Interviewer: The binder covers a stretch of helix, the neighbouring strands and a loop on the surface of an A-factor biosynthesis hotdog domain-containing protein from Actinomycetes.

The target sequence is: MLHESAGAAADRRRSSRSRPEGEGEGGDLRHVILVADRFAQFADGEQVLTVSECTALAAAGKAEPADGEWMLHLGQGIERSDLDALLDDGATKKGSGMRLAAPGLPLSRPVRPPVVHKHRAENVLLADFRNFSATHCAAGLRIHRDNEHLLDHHATRHVPGMLIVEAMRQICTAQFETSHRPGSPSEYAGIWHRIDISFDSFLFPLHAEVHSVITEFDEARKSSLRFRTTTSARQNGGVVARAEIEYSMVKQERIDLLEHRKAAGAVQSQLAGPQGL

The starting design, a 94-residue minibinder, is: SDEDDFFTEEEYALMEFLDNLDDIADVAYARLAEDPDDEEAQLALFLIKKMKKYIYYGNIAATYYYWKLLAKNNGDLITPEVYRNIEEFFRKRL

The predicted pose of the binder on its target:
């Protein structure tokens, strides 16, 4: 089931001060997309504001009577704590005329970190995960403002391509953990054999989705399950990136053994190679 | 194909060997679920743990020693197919 576009709310205001107060014509609406400060390069100061910009305007509006209402639409990087700091009750800012679009609609629900083989909630890139079938799943792209792909990356208007690759890895992992994991107490590790990706368009820090379709599944070996998937990142009804991914999910205890032997071999090769003159 | 895989044929053989040991362990666990005091099932799990330890260190001879004890003392937990697969693993490596 595809997500409805979050961009359906158009800004219909032509002027921020088109009418005097006192007649109920203060019903002019300004639609604004709110993004984390991390996405400042994407914020235009008019239709897209950072949390800091919005906070400053709310403070100024508290000192002046509101002459219209602002409907805040959530872009990427917004967490509940940002809204708690910006809004008095998580929905409205007293005296400023700001409110969340569709009040009562909760923030997206991030996938739990273990489901995507992560430890930190900031590095989970998926929310509202859904299985449509045994082979097809989707999730919303969810980018925490402190995601490590963002912290040490050049600031641009678009989302970094390697973050999209990680989101694709995460949806494959979630698909395994929710629908294909054998009934076993063992943990599994991903071994990523091939990723063949194309970036067809920029992805912006707005609503987006990731989809995964399993095209091959080999369970002949109980402790090493093999997958091939077609994944896509989608925004505003278009595919912005697509990949063919081959990976195995291997019982952790098998990886521990094999990795130990391979590591020992690699060390011995290093010591015997260039220094063995 | 398997020759181009991330894991070698020897590594896949080791995974399959350990999967065969887990098949035996699963039978032992099912018996312990019905009778926690099943000493034969407890012994099987202990011997399997020893085999896993020595195979981890690459000690095929010690692994084989515990295999022969497992086969001798716990043969009713071992299917003919699992027995044959494990014997073939050792035949190629002893």
């Amino acid at each position: 089931m595809l997500h409805e576009s979050a961009g359906a709310a158009a800004d219909r205001r032509r002027s921020s001060r088109s009418r005097p107060e006192g007649e109920g014509e203060g019903g002019d609406l300004r639609h604004v997309i709110l993004v984390a400060d991390r996405f400042a390069q994407f914020a235009d100061g008019e239709q897209v504001l950072t949390v800091s910009e919005c906070t400053a305007l709310a403070a100024a509006g508290k000192a002046e009577p509101a002459d219209g209402e602002w409907m805040l639409h959530l872009g990427q990087g917004i967490e509940r704590s940002d809204l708690d700091a910006l809004l008095d009750d998580g929905a409205t800012k007293k005296g400023s005329g700001m409110r969340l679009a569709a009040p009562g609609l909760p923030l997206s629900r991030p996938v739990r970190p273990p489901v995507v083989h992560k430890h930190r909630a900031e590095n989970v890139l998926l929310a509202d995960f859904r299985n449509f079938s045994a082979t097809h799943c989707a999730a919303g792209l969810r980018i925490h403002r402190d995601n490590e792909h963002l912290l040490d990356h050049h600031a641009t208007r678009h989302v970094p391509g390697m973050l999209i690759v990680e989101a694709m890895r995460q949806i494959c992992t979630a698909q395994f953990e929710t629908s294909h994991r054998p009934g076993s107490p063992s943990e599994y590790a991903g071994i990523w054999h091939r990723i063949d990706i194309s970036f067809d368009s920029f992805l912006f820090p707005l609503h987006a989705e990731v989809h995964s379709v399993i095209t091959e599944f080999d369970e002949a070996r109980k402790s090493s399950l093999r997958f091939r998937t077609t994944t896509s990142a989608r925004q505003n009804g278009g595919v912005v990136a697509r990949a063919e991914i081959e990976y195995s999910m291997v019982k952790q205890e098998r990886i521990d053994l094999l990795e130990h032997r391979k590591a020992a071999g690699a060390v011995q090769s290093q010591l015997a190679g260039p220094q063995g003159l | 194909s398997d020759e181009d895989d991330f894991f070698t044929e020897e590594e896949y053989a080791l995974m399959e060997f350990l999967d065969n040991l887990d098949d035996i362990a699963d039978v032992a666990y099912a018996r312990l679920a019905e009778d926690p005091d099943d000493e034969e099932a407890q012994l099987a799990l202990f011997l399997i743990k020893k085999m896993k330890k020595y195979i981890y260190y690459g000690n095929i001879a010690a692994t084989y020693y515990y295999w022969k004890l497992l086969a001798k003392n716990n043969g009713d937990l071992i299917t003919p197919e699992v027995y044959r697969n494990i014997e073939e693993f050792f035949r190629k490596r002893l």

How do they meet?

Designer: The structures here come from a model, and the effects on binding are predicted from them rather than measured. Residues I cite above 94 are the target's, and the rest are the binder's. The binder's first helix meets the strands at I191, H193 and R226. Its second lies across the helix bearing R254, L257, L258 and K262, and reaches the loop at R221 and K222. Its third touches L257, H260 and R261.

Interviewer: The first design edits F to M at position 6, M to L at 15 and L to V at 18. What do the original residues touch?

Designer: F6 rests on I191 and H193, M15 on R254 and L258, and L18 on R254. Predicted affinity decreases sharply, and the model finds no reliable placement for the binder. Reshaping three hydrophobic contacts together may spoil the fit, but no single edit can be blamed.

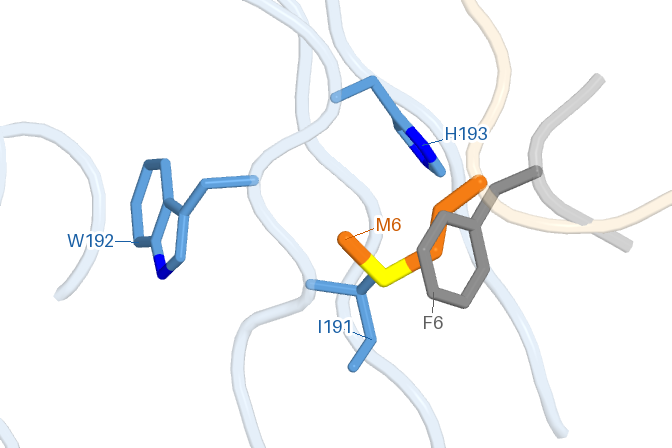
F to M at binder position 6 near target I191, W192 and H193, with the old side chain gray, the new one orange and target residues blue. Dashes in these pictures mark polar contacts in a single prediction; the text goes by what most predictions agree on, which may be fewer bonds.

Interviewer: What about I to F at position 55?

Designer: I55, in the third helix, makes a backbone hydrogen bond to R261. The edited design is expected to be a stronger binder and becomes the incumbent, the best so far and the base for further edits. F55 keeps that bond and also lies against L257, so the larger ring probably reaches greasy surface that isoleucine misses.

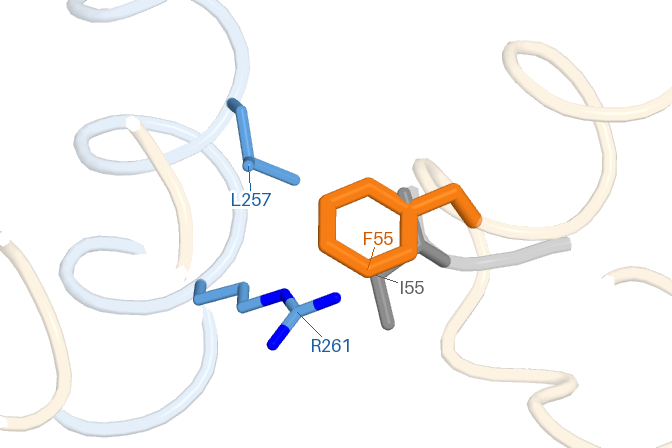
I to F at position 55, with target L257 and R261.

Interviewer: And L to I at position 14, with D to E at 19?

Designer: L14 touches L257, while D19 contacts K222, hydrogen-bonds to S223 and forms a salt bridge with R254. Predicted affinity is essentially unchanged, so the incumbent stays. I14 touches L258 instead, E19 holds only R254, and M15 picks up V250. The gains and losses may simply cancel.

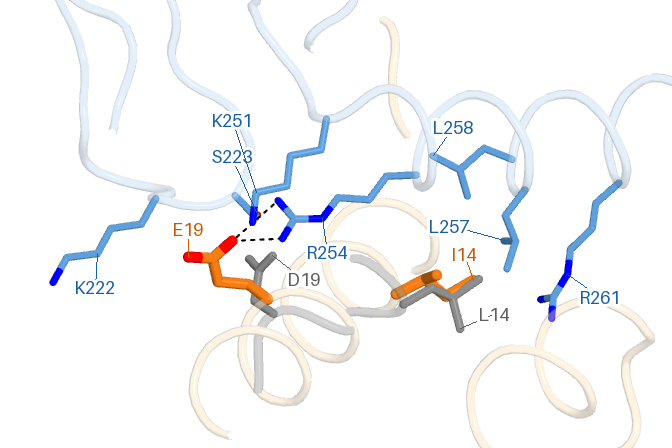
D to E at position 19 and L to I at 14, with target K222, S223, K251, R254, L257, L258 and R261.

Interviewer: Suppose the only edit is F to L at position 6.

Designer: That replaces the ring sitting on I191 and H193. The design ranks worse and is dropped. Leucine reaches both residues, so the contacts alone don't explain it, though a flat ring may cover them more fully.

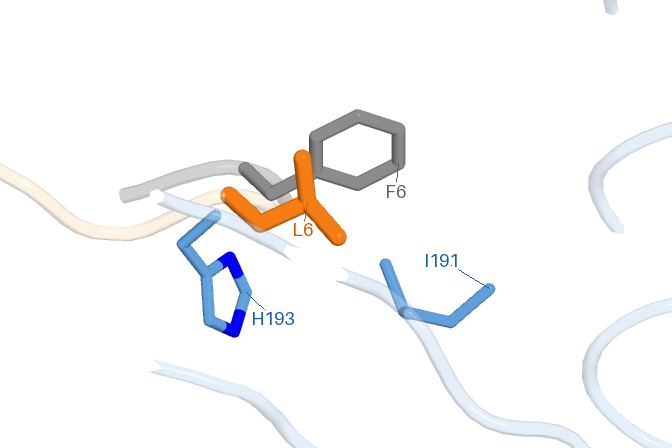
F to L at position 6, with target I191 and H193.

Interviewer: How about F to Y at position 55, with D to G at 76?

Designer: F55 has its L257 contact and backbone bond to R261, while D76, in the fourth helix, has no lasting target contact. The predicted effect is negative, and neither edit is kept. Y55 makes the same contacts, and G76 also stays clear of the target. The added hydroxyl might suit a greasy spot poorly, or glycine might loosen its helix.

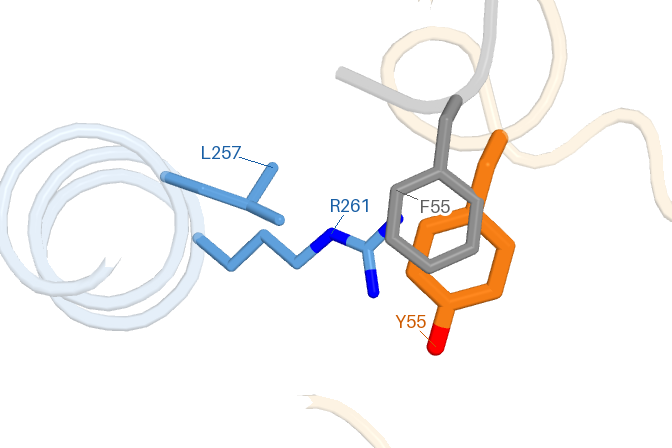
F to Y at position 55, with target L257 and R261.

Interviewer: Next is L to Y at position 18, with Y to F at 56.

Designer: L18 leans on R254, and Y56 on L257 and H260. Predicted affinity increases, making this the incumbent. Y18 spreads across E253, R254 and L257, F56 keeps the same partners, and L14 gains L258 and R261. Broader coverage of the target helix is a plausible reason, though the two edits can't be separated.

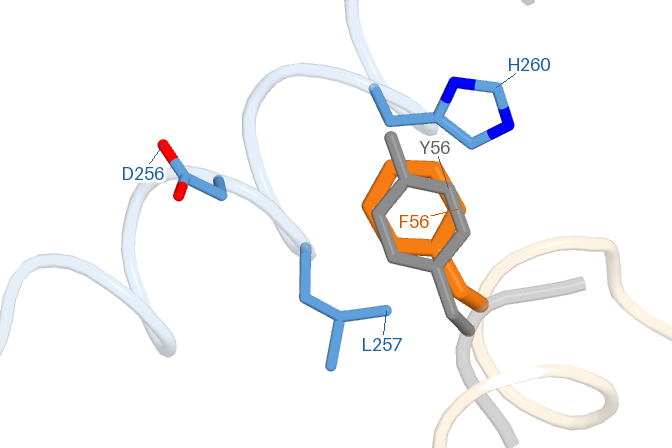
Y to F at position 56, with target D256, L257 and H260.

Interviewer: What happens with E to L at position 11, D to E at 19 and F to L at 55?

Designer: E11 touches L258 and pairs with K262, D19 engages K222, S223 and R254, and F55 meets L257 and R261. This design ranks far worse, with no dependable bound arrangement, and is discarded. E19 appeared earlier without a net cost, so suspicion leans toward the lost charge at 11 or the lost ring at 55.

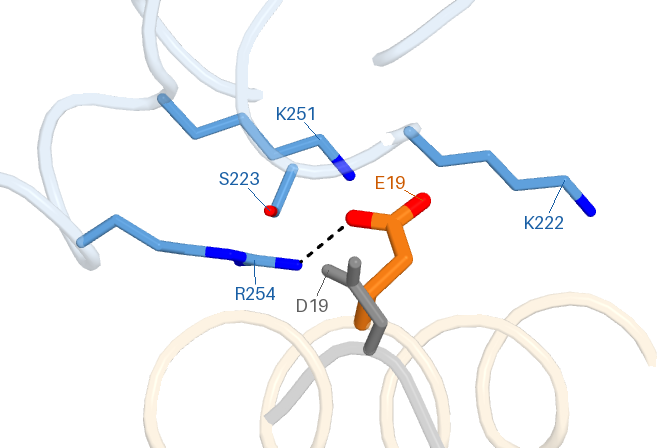
D to E at position 19, with target K222, S223, K251 and R254.

Interviewer: And E to D at position 11, alone?

Designer: That shortens the acid beside L258 and K262. The predicted effect is positive, and D11 is carried forward. It keeps both contacts, while M15 gains S224, and F56 gains D256 and a backbone hydrogen bond to H260. Perhaps the shorter side chain lets the binder settle closer without giving up the salt bridge.

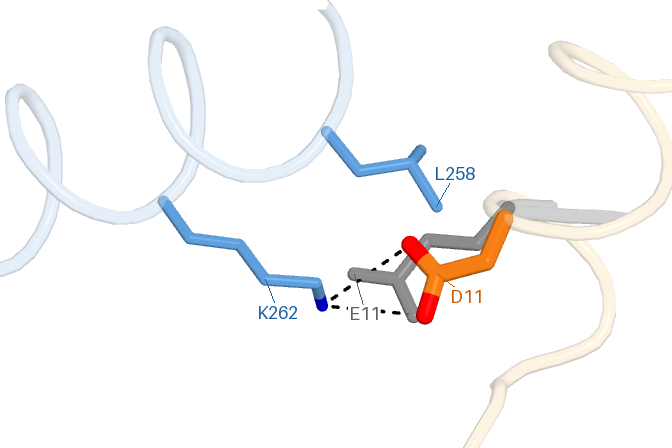
E to D at position 11, with target L258 and K262.

Interviewer: Now take D to S at position 2, Y to W at 12 and D to S at 19.

Designer: D2 has no persistent partner, Y12 lies against R221, and D19 bonds to S223 and R254. The result is expected to be a stronger binder and takes over as incumbent. S2 touches H193 and hydrogen-bonds to E246, W12 covers A220, R221, S223 and S224, and S19 bonds to the K222 backbone. E3 gains contacts with H193, S224 and R226, although F7 loses I191 and V250, and M15 loses S224. The trio seems to improve the fit along the strands and loop.

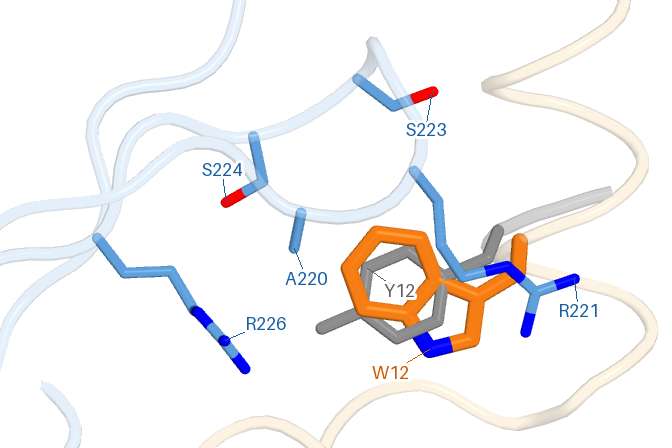
Y to W at position 12, with target A220, R221, S223, S224 and R226.

Interviewer: What does Y to R at position 18 do?

Designer: It replaces the ring spanning E253, R254 and L257. Predicted affinity decreases steeply, so tyrosine stays. R18 forms a salt bridge with E253 and still touches L257, but loses R254, and Y29 parts from P185. The new charge pair apparently can't replace the ring's coverage, and nearby R254 may repel the arginine.

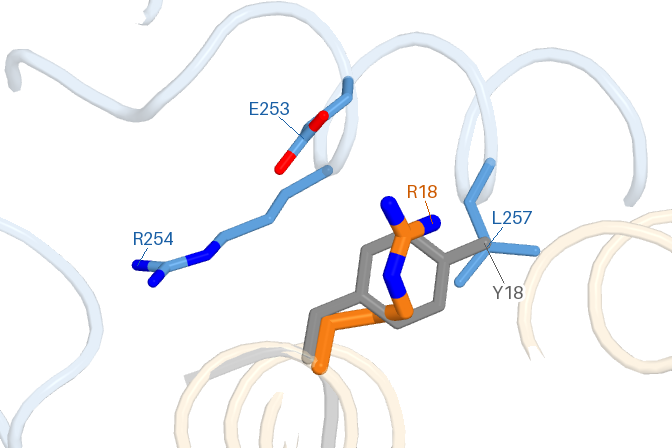
Y to R at position 18, with target E253, R254 and L257.

Interviewer: Consider E to R at position 3, with D to Y at 11.

Designer: E3 touches H193, hydrogen-bonds to S224 and S248, and pairs with R226. D11 meets L258 and K262. The predicted effect is strongly negative, the docking becomes uncertain, and the incumbent stands. Both acids face basic residues, so removing one and reversing the other's charge probably costs two salt bridges and adds repulsion.

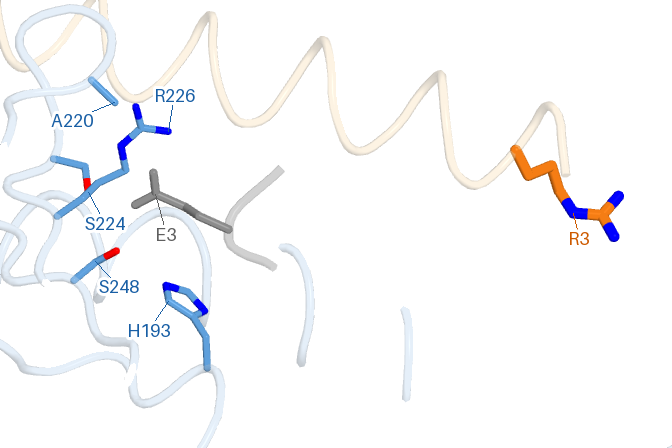
E to R at position 3, laid onto the earlier design's pose, with target H193, A220, S224, R226 and S248.

Interviewer: And W to R at position 12, with S to D at 19?

Designer: W12 covers the patch from A220 to S224, and S19 holds the K222 backbone. This is expected to be a weaker binder and is set aside. D19 bonds to R221, S223 and R254, but R12 finds no stable partner. E3 loses its hydrogen bonds, E9 loses its salt bridge to R221, and K52 comes near the like-charged R254. Since aspartate served at 19 in earlier incumbents, losing the tryptophan is the likelier cause.

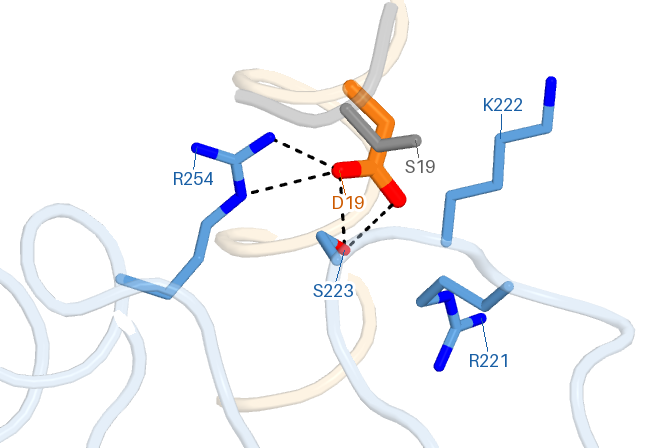
S to D at position 19, with target R221, K222, S223 and R254.

Interviewer: What of S to N at position 2, F to L at 7 and D to F at 11?

Designer: S2 meets H193 and E246, F7 sits against I255 and L258 from the loop between the first two helices, and D11 pairs with K262. The design ranks far worse and is not kept. The model can't settle on a binding mode. Any of the three could contribute, though the acid at 11 is once again missing.

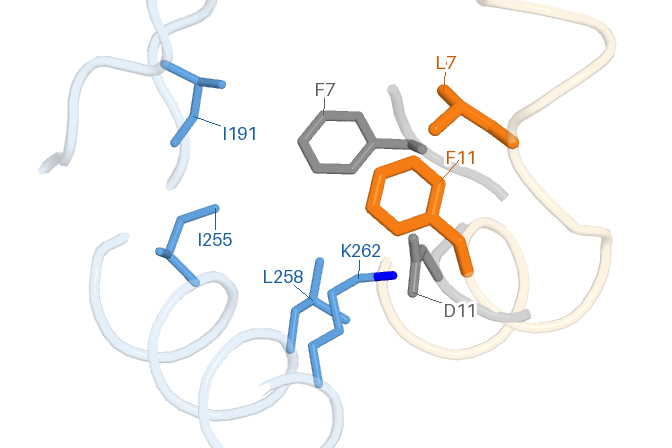
D to F at position 11 and F to L at 7, laid onto the earlier design's pose, with target I191, I255, L258 and K262.

Interviewer: Then D to N at position 11, by itself?

Designer: This keeps the size of the residue beside L258 and K262 but removes its charge. Predicted affinity decreases greatly, leaving the incumbent in place, and again no trustworthy complex emerges. With shape nearly constant, the charge itself seems to matter. That fits the designs with leucine, tyrosine or phenylalanine here, and glutamate being tolerated.

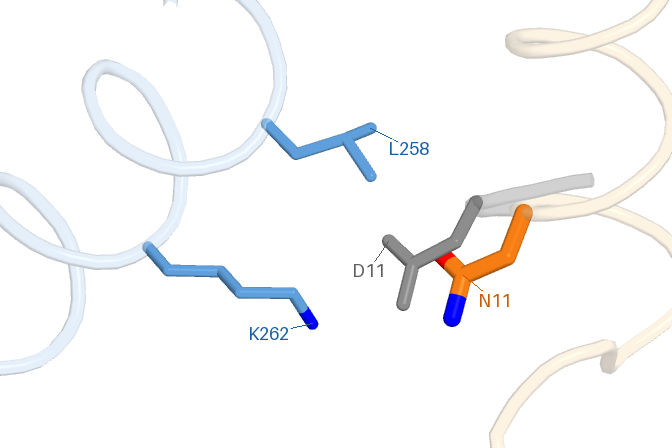
D to N at position 11, laid onto the earlier design's pose, with target L258 and K262.

Interviewer: And F to V at position 7?

Designer: F7 rests on I255 and L258. The predicted effect is heavily negative, so phenylalanine remains. V7 touches I191 and L258, and the binder shifts. W12 and E16 find new contacts, but S2 loses H193 and E246, and E3 loses H193. The ring probably acts as a wedge that positions the first helix.

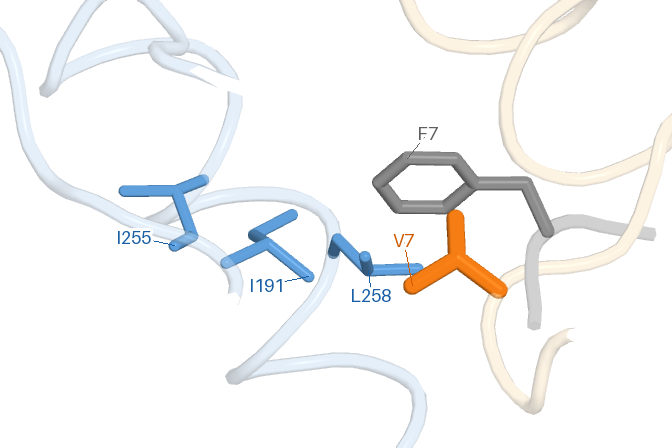
F to V at position 7, with target I191, I255 and L258.

Interviewer: Which design comes out best overall?

Designer: The one carrying S2, D11, W12, Y18, S19, F55 and F56. It ranks far better than the start, and its modelled interface is confident.

Its sequence is: SSEDDFFTEEDWALMEFYSNLDDIADVAYARLAEDPDDEEAQLALFLIKKMKKYFFYGNIAATYYYWKLLAKNNGDLITPEVYRNIEEFFRKRL

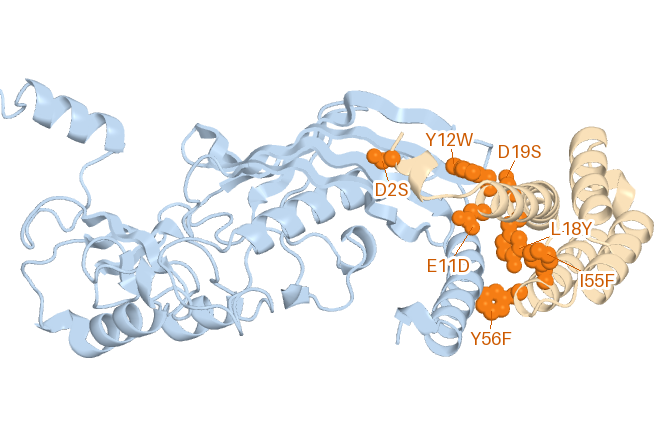
The whole final complex, with the target pale blue, the binder pale orange and side chains that differ from the start as orange spheres.

Interviewer: So what does this target want from a binder?

Designer: The predictions favor aromatic rings on its exposed patches: F6 on I191 and H193, F7 on I255 and L258, Y18 across E253, R254 and L257, and F55 on L257. W12 by R221 and F56 by H260 fit that pattern, though their evidence comes from combined edits. Around the rings, the predictions favor acids facing basic residues, above all a short one at 11 for K262, and probably E3 for R226. Position 19 seems more forgiving. They argue against neutralizing 11, shrinking the rings at 6 or 7, and placing arginine at 18 or, less certainly, at 3 or 12, beside the target's own arginines.